The target is a NUDIX domain-containing protein from Bacillota.

Target sequence: MIRKSSALIINNNKMLVVKKKKNPTHYILPGGKIENSETPLDALKRELNEEINLNTVDNDFDFLGIFYTNSQFENSQLETYLFHLNNKKINGEIIIGREIGSYEWISLDDGQRSDLSSGITEFAIKEALKIGNKNDE

Starting nanobody, numbered sequentially along the chain: QVQLQESGGGLVQAGGSLRLSCAGSGRISGLYVVAWFRQAPGKEREFVSSINLVYDIIVYRDSVKGRFTIARDNAANAVYLQMNSLKPEDTAVYYCAAMDRDAREVYWGQGTQVTVSS

Structure prediction before any mutation:
Amino acid sequence: MIRKSSALIINNNKMLVVKKKKNPTHYILPGGKIENSETPLDALKRELNEEINLNTVDNDFDFLGIFYTNSQFENSQLETYLFHLNNKKINGEIIIGREIGSYEWISLDDGQRSDLSSGITEFAIKEALKIGNKNDE
Amino acid sequence: QVQLQESGGGLVQAGGSLRLSCAGSGRISGLYVVAWFRQAPGKEREFVSSINLVYDIIVYRDSVKGRFTIARDNAANAVYLQMNSLKPEDTAVYYCAAMDRDAREVYWGQGTQVTVSS
Repeated sequence: MIRKSSALIINNNKMLVVKKKKNPTHYILPGGKIENSETPLDALKRELNEEINLNTVDNDFDFLGIFYTNSQFENSQLETYLFHLNNKKINGEIIIGREIGSYEWISLDDGQRSDLSSGITEFAIKEALKIGNKNDE
Repeated sequence: QVQLQESGGGLVQAGGSLRLSCAGSGRISGLYVVAWFRQAPGKEREFVSSINLVYDIIVYRDSVKGRFTIARDNAANAVYLQMNSLKPEDTAVYYCAAMDRDAREVYWGQGTQVTVSS
């Protein structure tokens, strides 16, 4: 079991995704592995700082749930704690950290792209759409 | 602090059904996610299902999809897990857990035994 924390960062009906330099073929959500002594949110805050130079506090996030997907590369389950970055606006361009090769703001309609990780296609877009619908009400 | 109480466990034959309930003492105010976990003897505790009470996001473990249904009952201040088509491999102690906005605090119930005989 690989434990991860990931962020849904949504602006104008688009979702932020990143590519790591080590795996430049697929976009993933910002975030990363939870280290042994970290809570899921502490891991996410650390990864957002490292990956996109974003400093956050606990109150910036809403926990959405725990999602499970299979990793073909590691022959193991991925356990993802998914958080919505609700109370912090991202101003200007994303400043990527050294391990990130590129980023993109994808439309929530782009769920069929072959360059999106299973976490994005299997749960993240769907849940981002639910959040958008709640905000429109 | 929130106190959680599971109920509805018991012994059932394979193919049968049980409905588990997770009720909170007082209001479940400030909580975002209620989840069911289970633990069989000699195994690690594993995720079964969850519901996000703010966004209505529902997640199931693959092995229970189509057999189990999680839902909330706002009138009863409770979350339930309807378990249909039960199999012997579903035998475990089932725990409900509640998680707050930042998933920093996890509140556990004491567990309820589910035993599925062949």

All structures and binding effects described here are computed, not measured.

Does predicted binding go down after Val59Leu in the nanobody's CDR2? Yes, sharply. Val59 rests against the target's Phe67, and with leucine no reliable binding arrangement emerges. Leucine branches farther from the backbone, a shape that may fit this spot poorly.

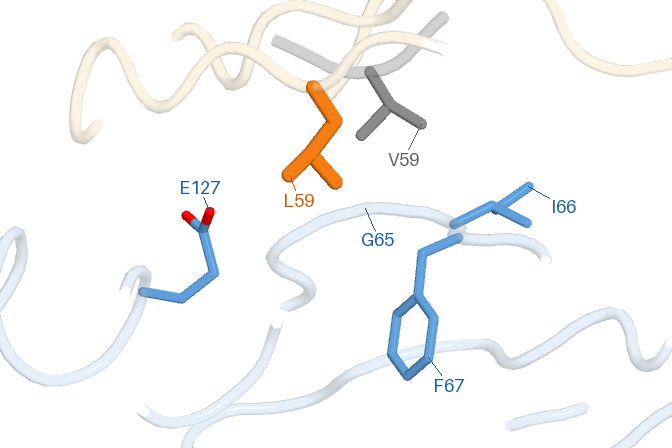
Val59Leu near target residues 65–67 and Glu127, with the old side chain gray, the new one orange and the target blue. Only one of the repeated predictions is pictured each time, with dashes for its possible hydrogen bonds; the discussion ignores those that don't recur across predictions.

Is the target expected to be held less tightly after Tyr32Arg in CDR1? No, about equally, so the parent sequence stays. Tyr32 touches and hydrogen-bonds to the target's Asp62. Arginine forms a salt bridge there instead, while the binder's Tyr55 loses its own hydrogen bond to Asp62. The gains and losses seem to cancel.

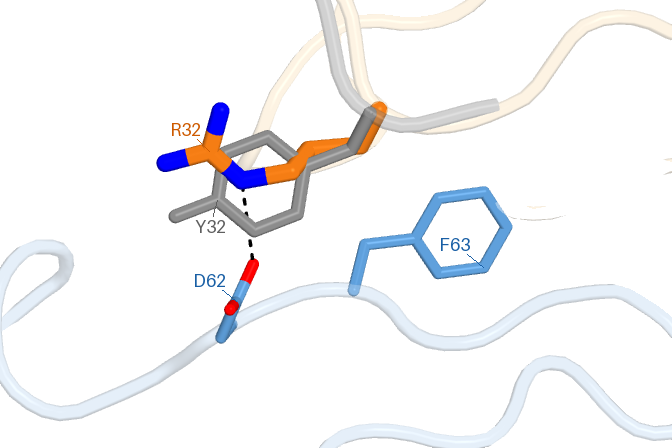
Tyr32Arg with the target's Asp62 and Phe63.

Is Ser50Tyr in CDR2 predicted to enhance affinity, reduce it or be neutral? It greatly reduces it. Ser50 only grazes the target's Ile66, and the tyrosine variant has no dependable modelled pose. There is probably too little room for such a large ring.

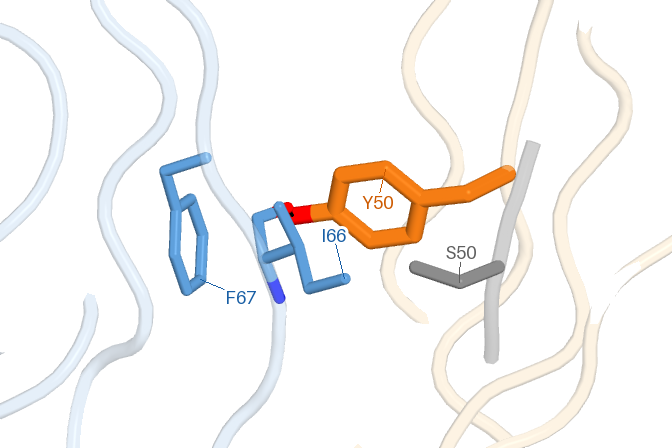
Ser50Tyr with the target's Ile66 and Phe67.

Does modelled binding drop with Tyr32Ile? Yes, it drops. Isoleucine gives up tyrosine's contacts with the target's Asp62 and merely brushes Phe63. Short and nonpolar, it cannot offer the polar interaction that both tyrosine and arginine make.

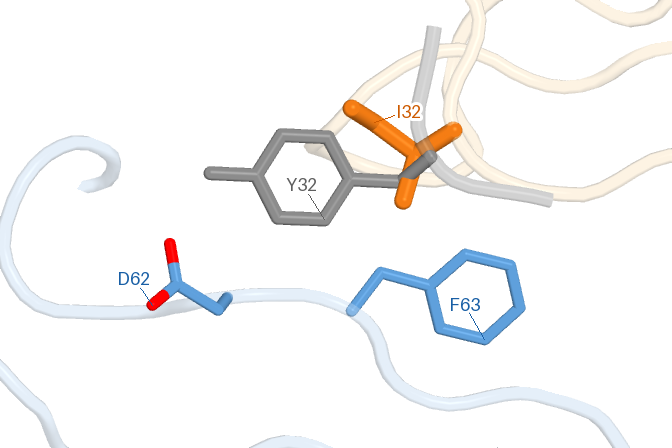
Tyr32Ile with the target's Asp62 and Phe63.

Does Tyr55Thr in CDR2 loosen the predicted grip? Yes, a great deal. Tyr55 hydrogen-bonds to the target's Asp62 and lies against Leu64, Ile131 and Lys134, spanning a strand and a helix. With threonine, no convincing pose is found. It keeps a hydroxyl but presumably lacks the reach and surface to bridge the two.

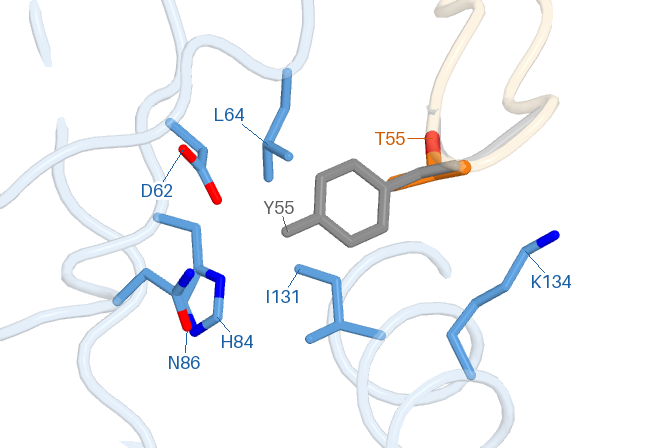
Tyr55Thr laid onto the earlier design's pose, with the target's Asp62, Leu64, His84, Asn86, Ile131 and Lys134.

How does Val54Tyr in CDR2 rate for predicted affinity? It enhances it, and the variant becomes the parent sequence. Val54 hardly reaches the target's Lys134, whereas Tyr54 hydrogen-bonds to it through its own backbone. The binder's Arg104 also gains a hydrogen bond to the target's Thr39, though Tyr32 loses its bond to Asp62 and Arg101 loses those to the backbone of Asn59 and Phe61. These mixed shifts do not clearly explain the gain.

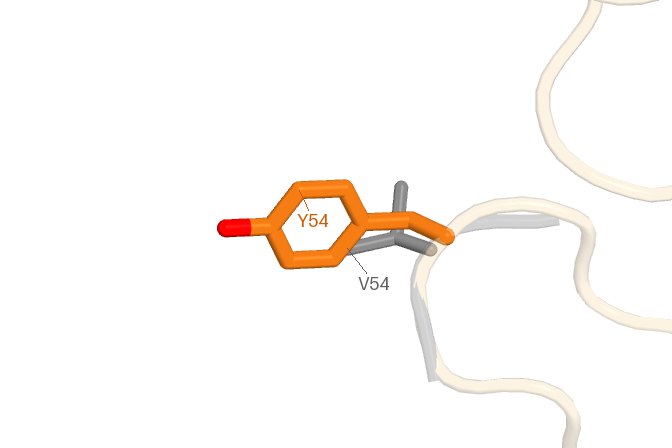
Val54Tyr, with no target residue close enough to be drawn.

Does computed binding fall after Asp102Asn in CDR3? No, it rises, and this round's replacement joins Tyr54 in the parent sequence. Asp102 puts a negative charge near the target's Asp58. Asparagine is similar in size but neutral, and it settles against the target's Leu41. Relief of charge repulsion is the likely benefit.

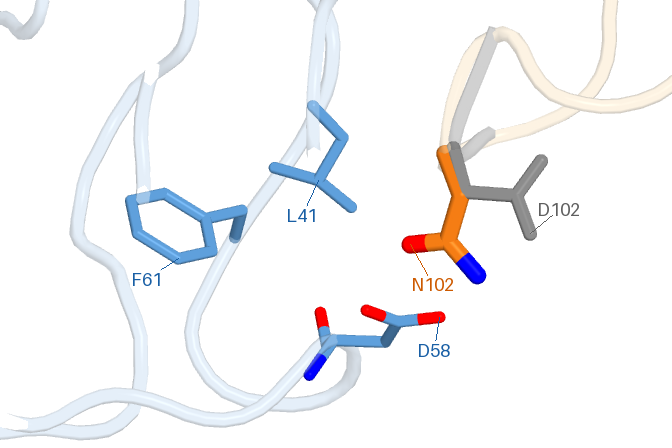
Asp102Asn with the target's Leu41, Asp58 and Phe61.

Is the target predicted to be bound less tightly after Tyr32Lys? Yes, less tightly. In the current parent sequence, Tyr32 leans on the target's Phe63 and hydrogen-bonds to its backbone, while lysine makes no lasting contact. The binder's Asn52, Met99 and Ala103 each lose a contact too, though Arg101 regains one. Arginine was tolerated here earlier, but positive charge alone appears insufficient: the side chain has to engage the target.

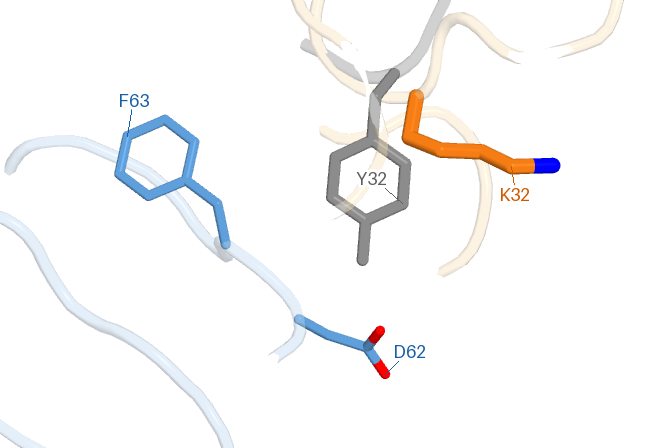
Tyr32Lys with the target's Asp62 and Phe63.

Where does Asn52Phe in CDR2 leave predicted affinity? Far lower. Asn52 hydrogen-bonds to the target's backbone at Phe63 and Leu64, and the phenylalanine variant finds no credible pose. A bulky side chain with no polar atoms probably covers those backbone groups without satisfying them.

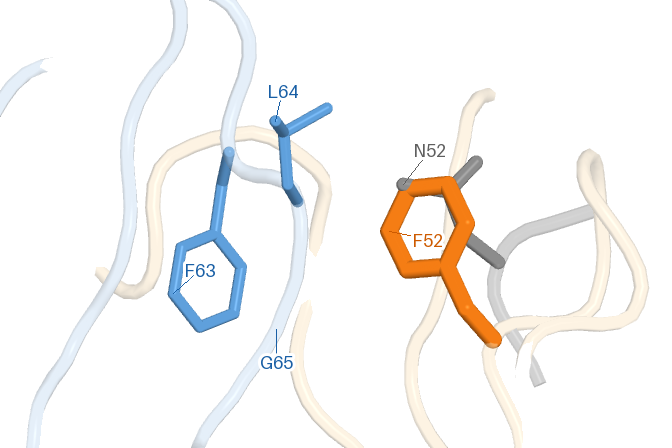
Asn52Phe with the target's Phe63, Leu64 and Gly65.

Does modelled binding decline with Val59Tyr? Yes, steeply. Valine touches only the target's Phe67, while tyrosine also reaches Gly65, Ile66, Phe123 and Glu127, hydrogen-bonding to the last. Nearby, the binder's Ile57 loses Phe67 and Tyr55 loses some contact with Asp62, although Asn52 and Arg101 each gain a contact. The added contacts do not account for the result, but the ring may disturb how CDR2 sits.

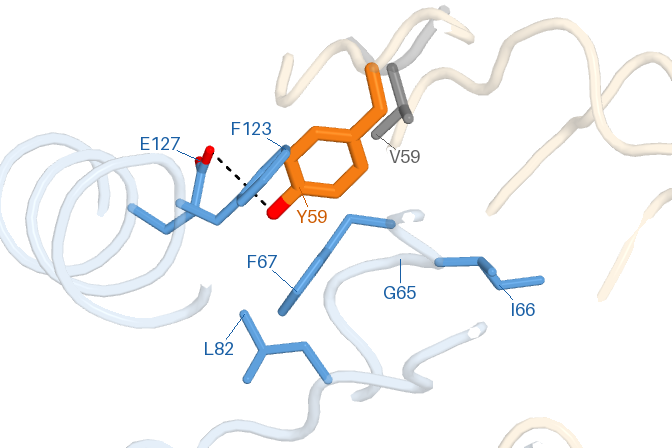
Val59Tyr with the target's Gly65, Ile66, Phe67, Leu82, Phe123 and Glu127.

Should we expect a weaker hold after Tyr55Lys? Yes, a much weaker one. Of tyrosine's target partners, Asp62, Leu64, Ile131 and Lys134, lysine keeps only Leu64. The binder's Tyr54 also lets go of Lys134, and new contacts with the target's Ile66 and Tyr68 fail to compensate. Together with the threonine result, this suggests a need for tyrosine's broad ring and the hydroxyl at its tip.

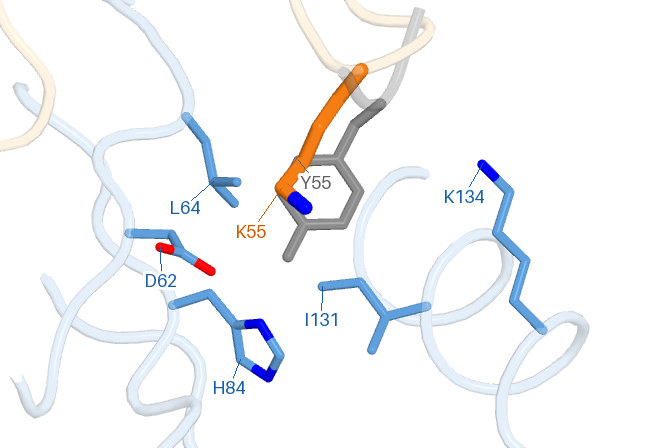
Tyr55Lys with the target's Asp62, Leu64, His84, Ile131 and Lys134.

Is Arg101Gln in CDR3 favorable, unfavorable or neutral for predicted affinity? Unfavorable. Arg101 forms a salt bridge with the target's Asp62 and a backbone-to-backbone hydrogen bond with Phe63. Glutamine keeps the backbone link and hydrogen-bonds to Asp62 and the Phe61 backbone, but these neutral bonds apparently cannot replace the charge pair.

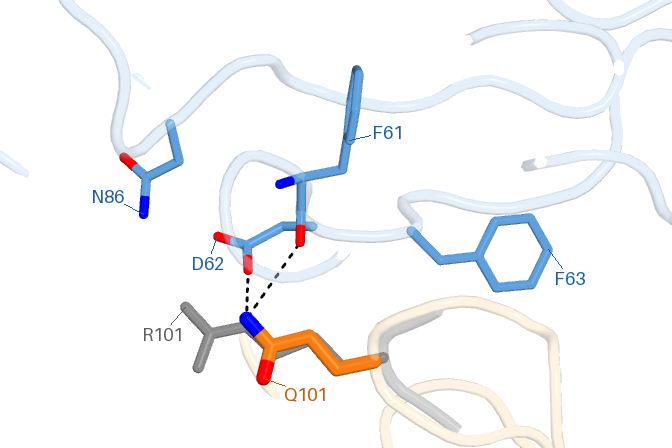
Arg101Gln with the target's Phe61, Asp62, Phe63 and Asn86.

Does computed binding go down after Ile57Leu in CDR2? Yes, by a wide margin. Ile57 nestles against the target's Leu64, Phe67 and Glu127, and leucine trades Phe67 for Lys130. That seems a small change for so large an effect, but as at position 59, moving the branch away from the backbone may spoil the fit beside Phe67.

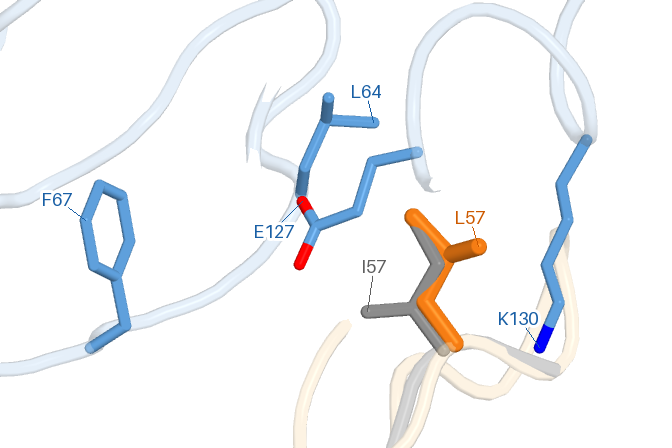
Ile57Leu with the target's Leu64, Phe67, Glu127 and Lys130.

Is the modelled complex looser after Arg101Tyr? Yes, far looser. The backbone bond to the target's Phe63 survives, but tyrosine abandons Asp62 to touch and hydrogen-bond to Asn59. As with glutamine, the binder's Met99 also loses the target's Ile66. Both variants lack the salt bridge, and tyrosine may fare worse because it leaves Asp62 altogether.

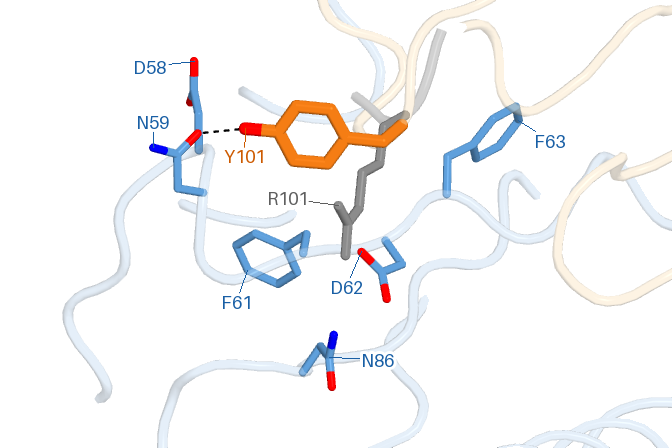
Arg101Tyr with the target's Asp58, Asn59, Phe61, Asp62, Phe63 and Asn86.

Which way does Arg104Glu in CDR3 move predicted affinity? Downward. Arg104 forms salt bridges with the target's Asp42 and Asp58 and hydrogen-bonds to Thr39, despite the like charge of Lys45 nearby. Glutamate loses those bonds and faces both aspartates with a negative charge, likely turning attraction into repulsion.

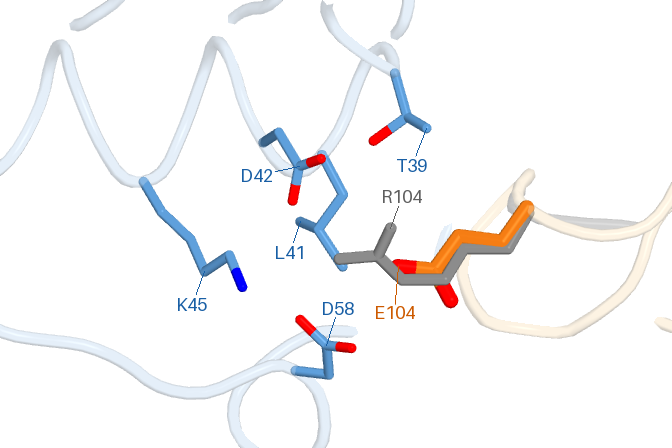
Arg104Glu with the target's Thr39, Leu41, Asp42, Lys45 and Asp58.

Does predicted binding suffer with Asn52His? No, it improves, and the replacement enters the parent sequence. Histidine keeps asparagine's hydrogen bond to the backbone of the target's Phe63 and swaps the one at Leu64 for close contact with that residue. The binder's Arg104 gains the target's Leu41, while Tyr54, Tyr55 and Ile57 each shed an interaction. Unlike phenylalanine, this smaller, polar ring can both pack and hydrogen-bond, which may be why it fits.

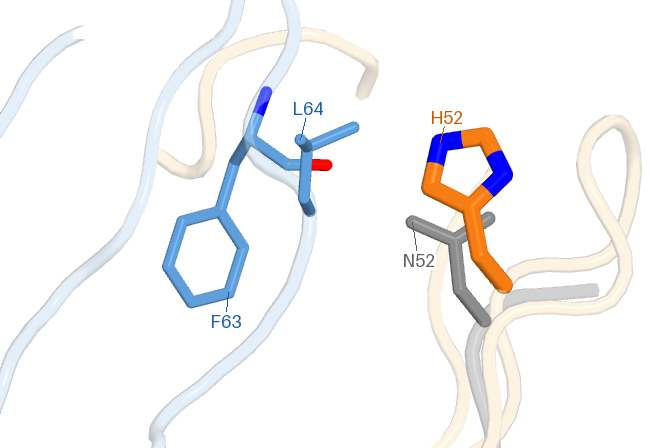
Asn52His with the target's Phe63 and Leu64.

Is the target expected to be held less tightly after Val59Ile? No, about equally, and valine stays. Isoleucine preserves the contact with the target's Phe67 and adds Gly65. It branches right beside the backbone, as valine does and as leucine and tyrosine do not, which may explain why it is tolerated.

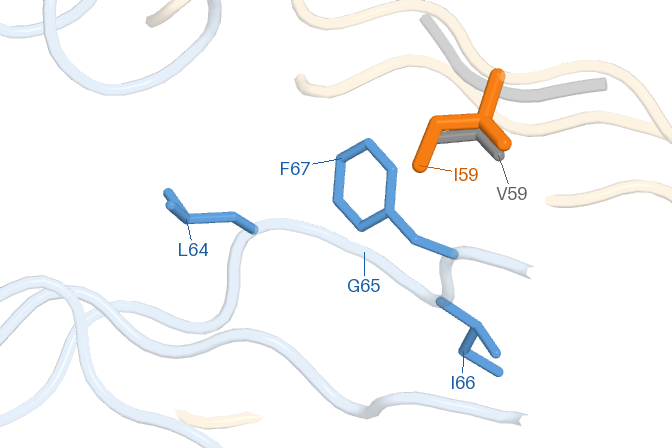
Val59Ile with the target's Leu64, Gly65, Ile66 and Phe67.

The best design carries Val54Tyr, Asp102Asn and Asn52His. It is predicted to bind far better than the starting nanobody, with a confidently modelled interface.

Final sequence: QVQLQESGGGLVQAGGSLRLSCAGSGRISGLYVVAWFRQAPGKEREFVSSIHLYYDIIVYRDSVKGRFTIARDNAANAVYLQMNSLKPEDTAVYYCAAMDRNAREVYWGQGTQVTVSS

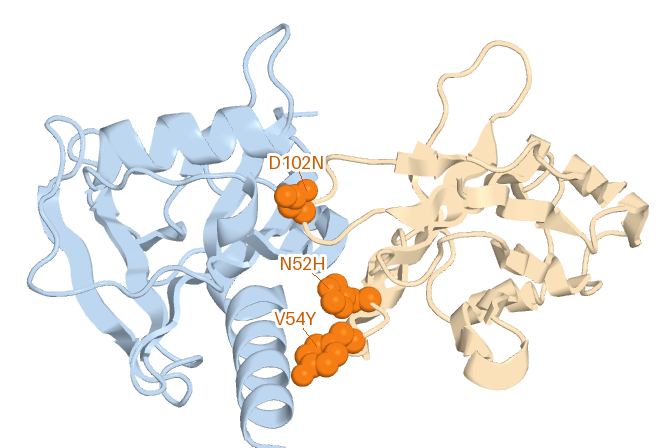
The final complex, with the target pale blue, the binder pale orange and side chains that differ from the start as orange spheres.

The predictions favor a binder that grips the target's strand from Asp62 to Tyr68 and the helices beside it. In CDR2, they favor a small polar ring at 52 for the target's backbone, tyrosine at 54 beside Lys134, and tyrosine at 55 to bridge Asp62, Leu64 and Ile131. Positions 57 and 59 do best with nonpolar side chains branched next to the backbone: isoleucine at 57, and valine or isoleucine at 59. In CDR3, arginines at 101 and 104 pair with the target's aspartates, with a neutral asparagine at 102. The binder's Val33, Met99 and Ala103 surround the target's Phe63, and Phe47 meets Tyr68, though these positions go untested.

The predictions disfavor negative charge at binder positions 102 and 104, loss of the positive charge at 101, and leucine at 57 or 59. They also argue against tyrosine at 50 or 59, phenylalanine at 52, threonine or lysine at 55, and isoleucine or lysine at 32.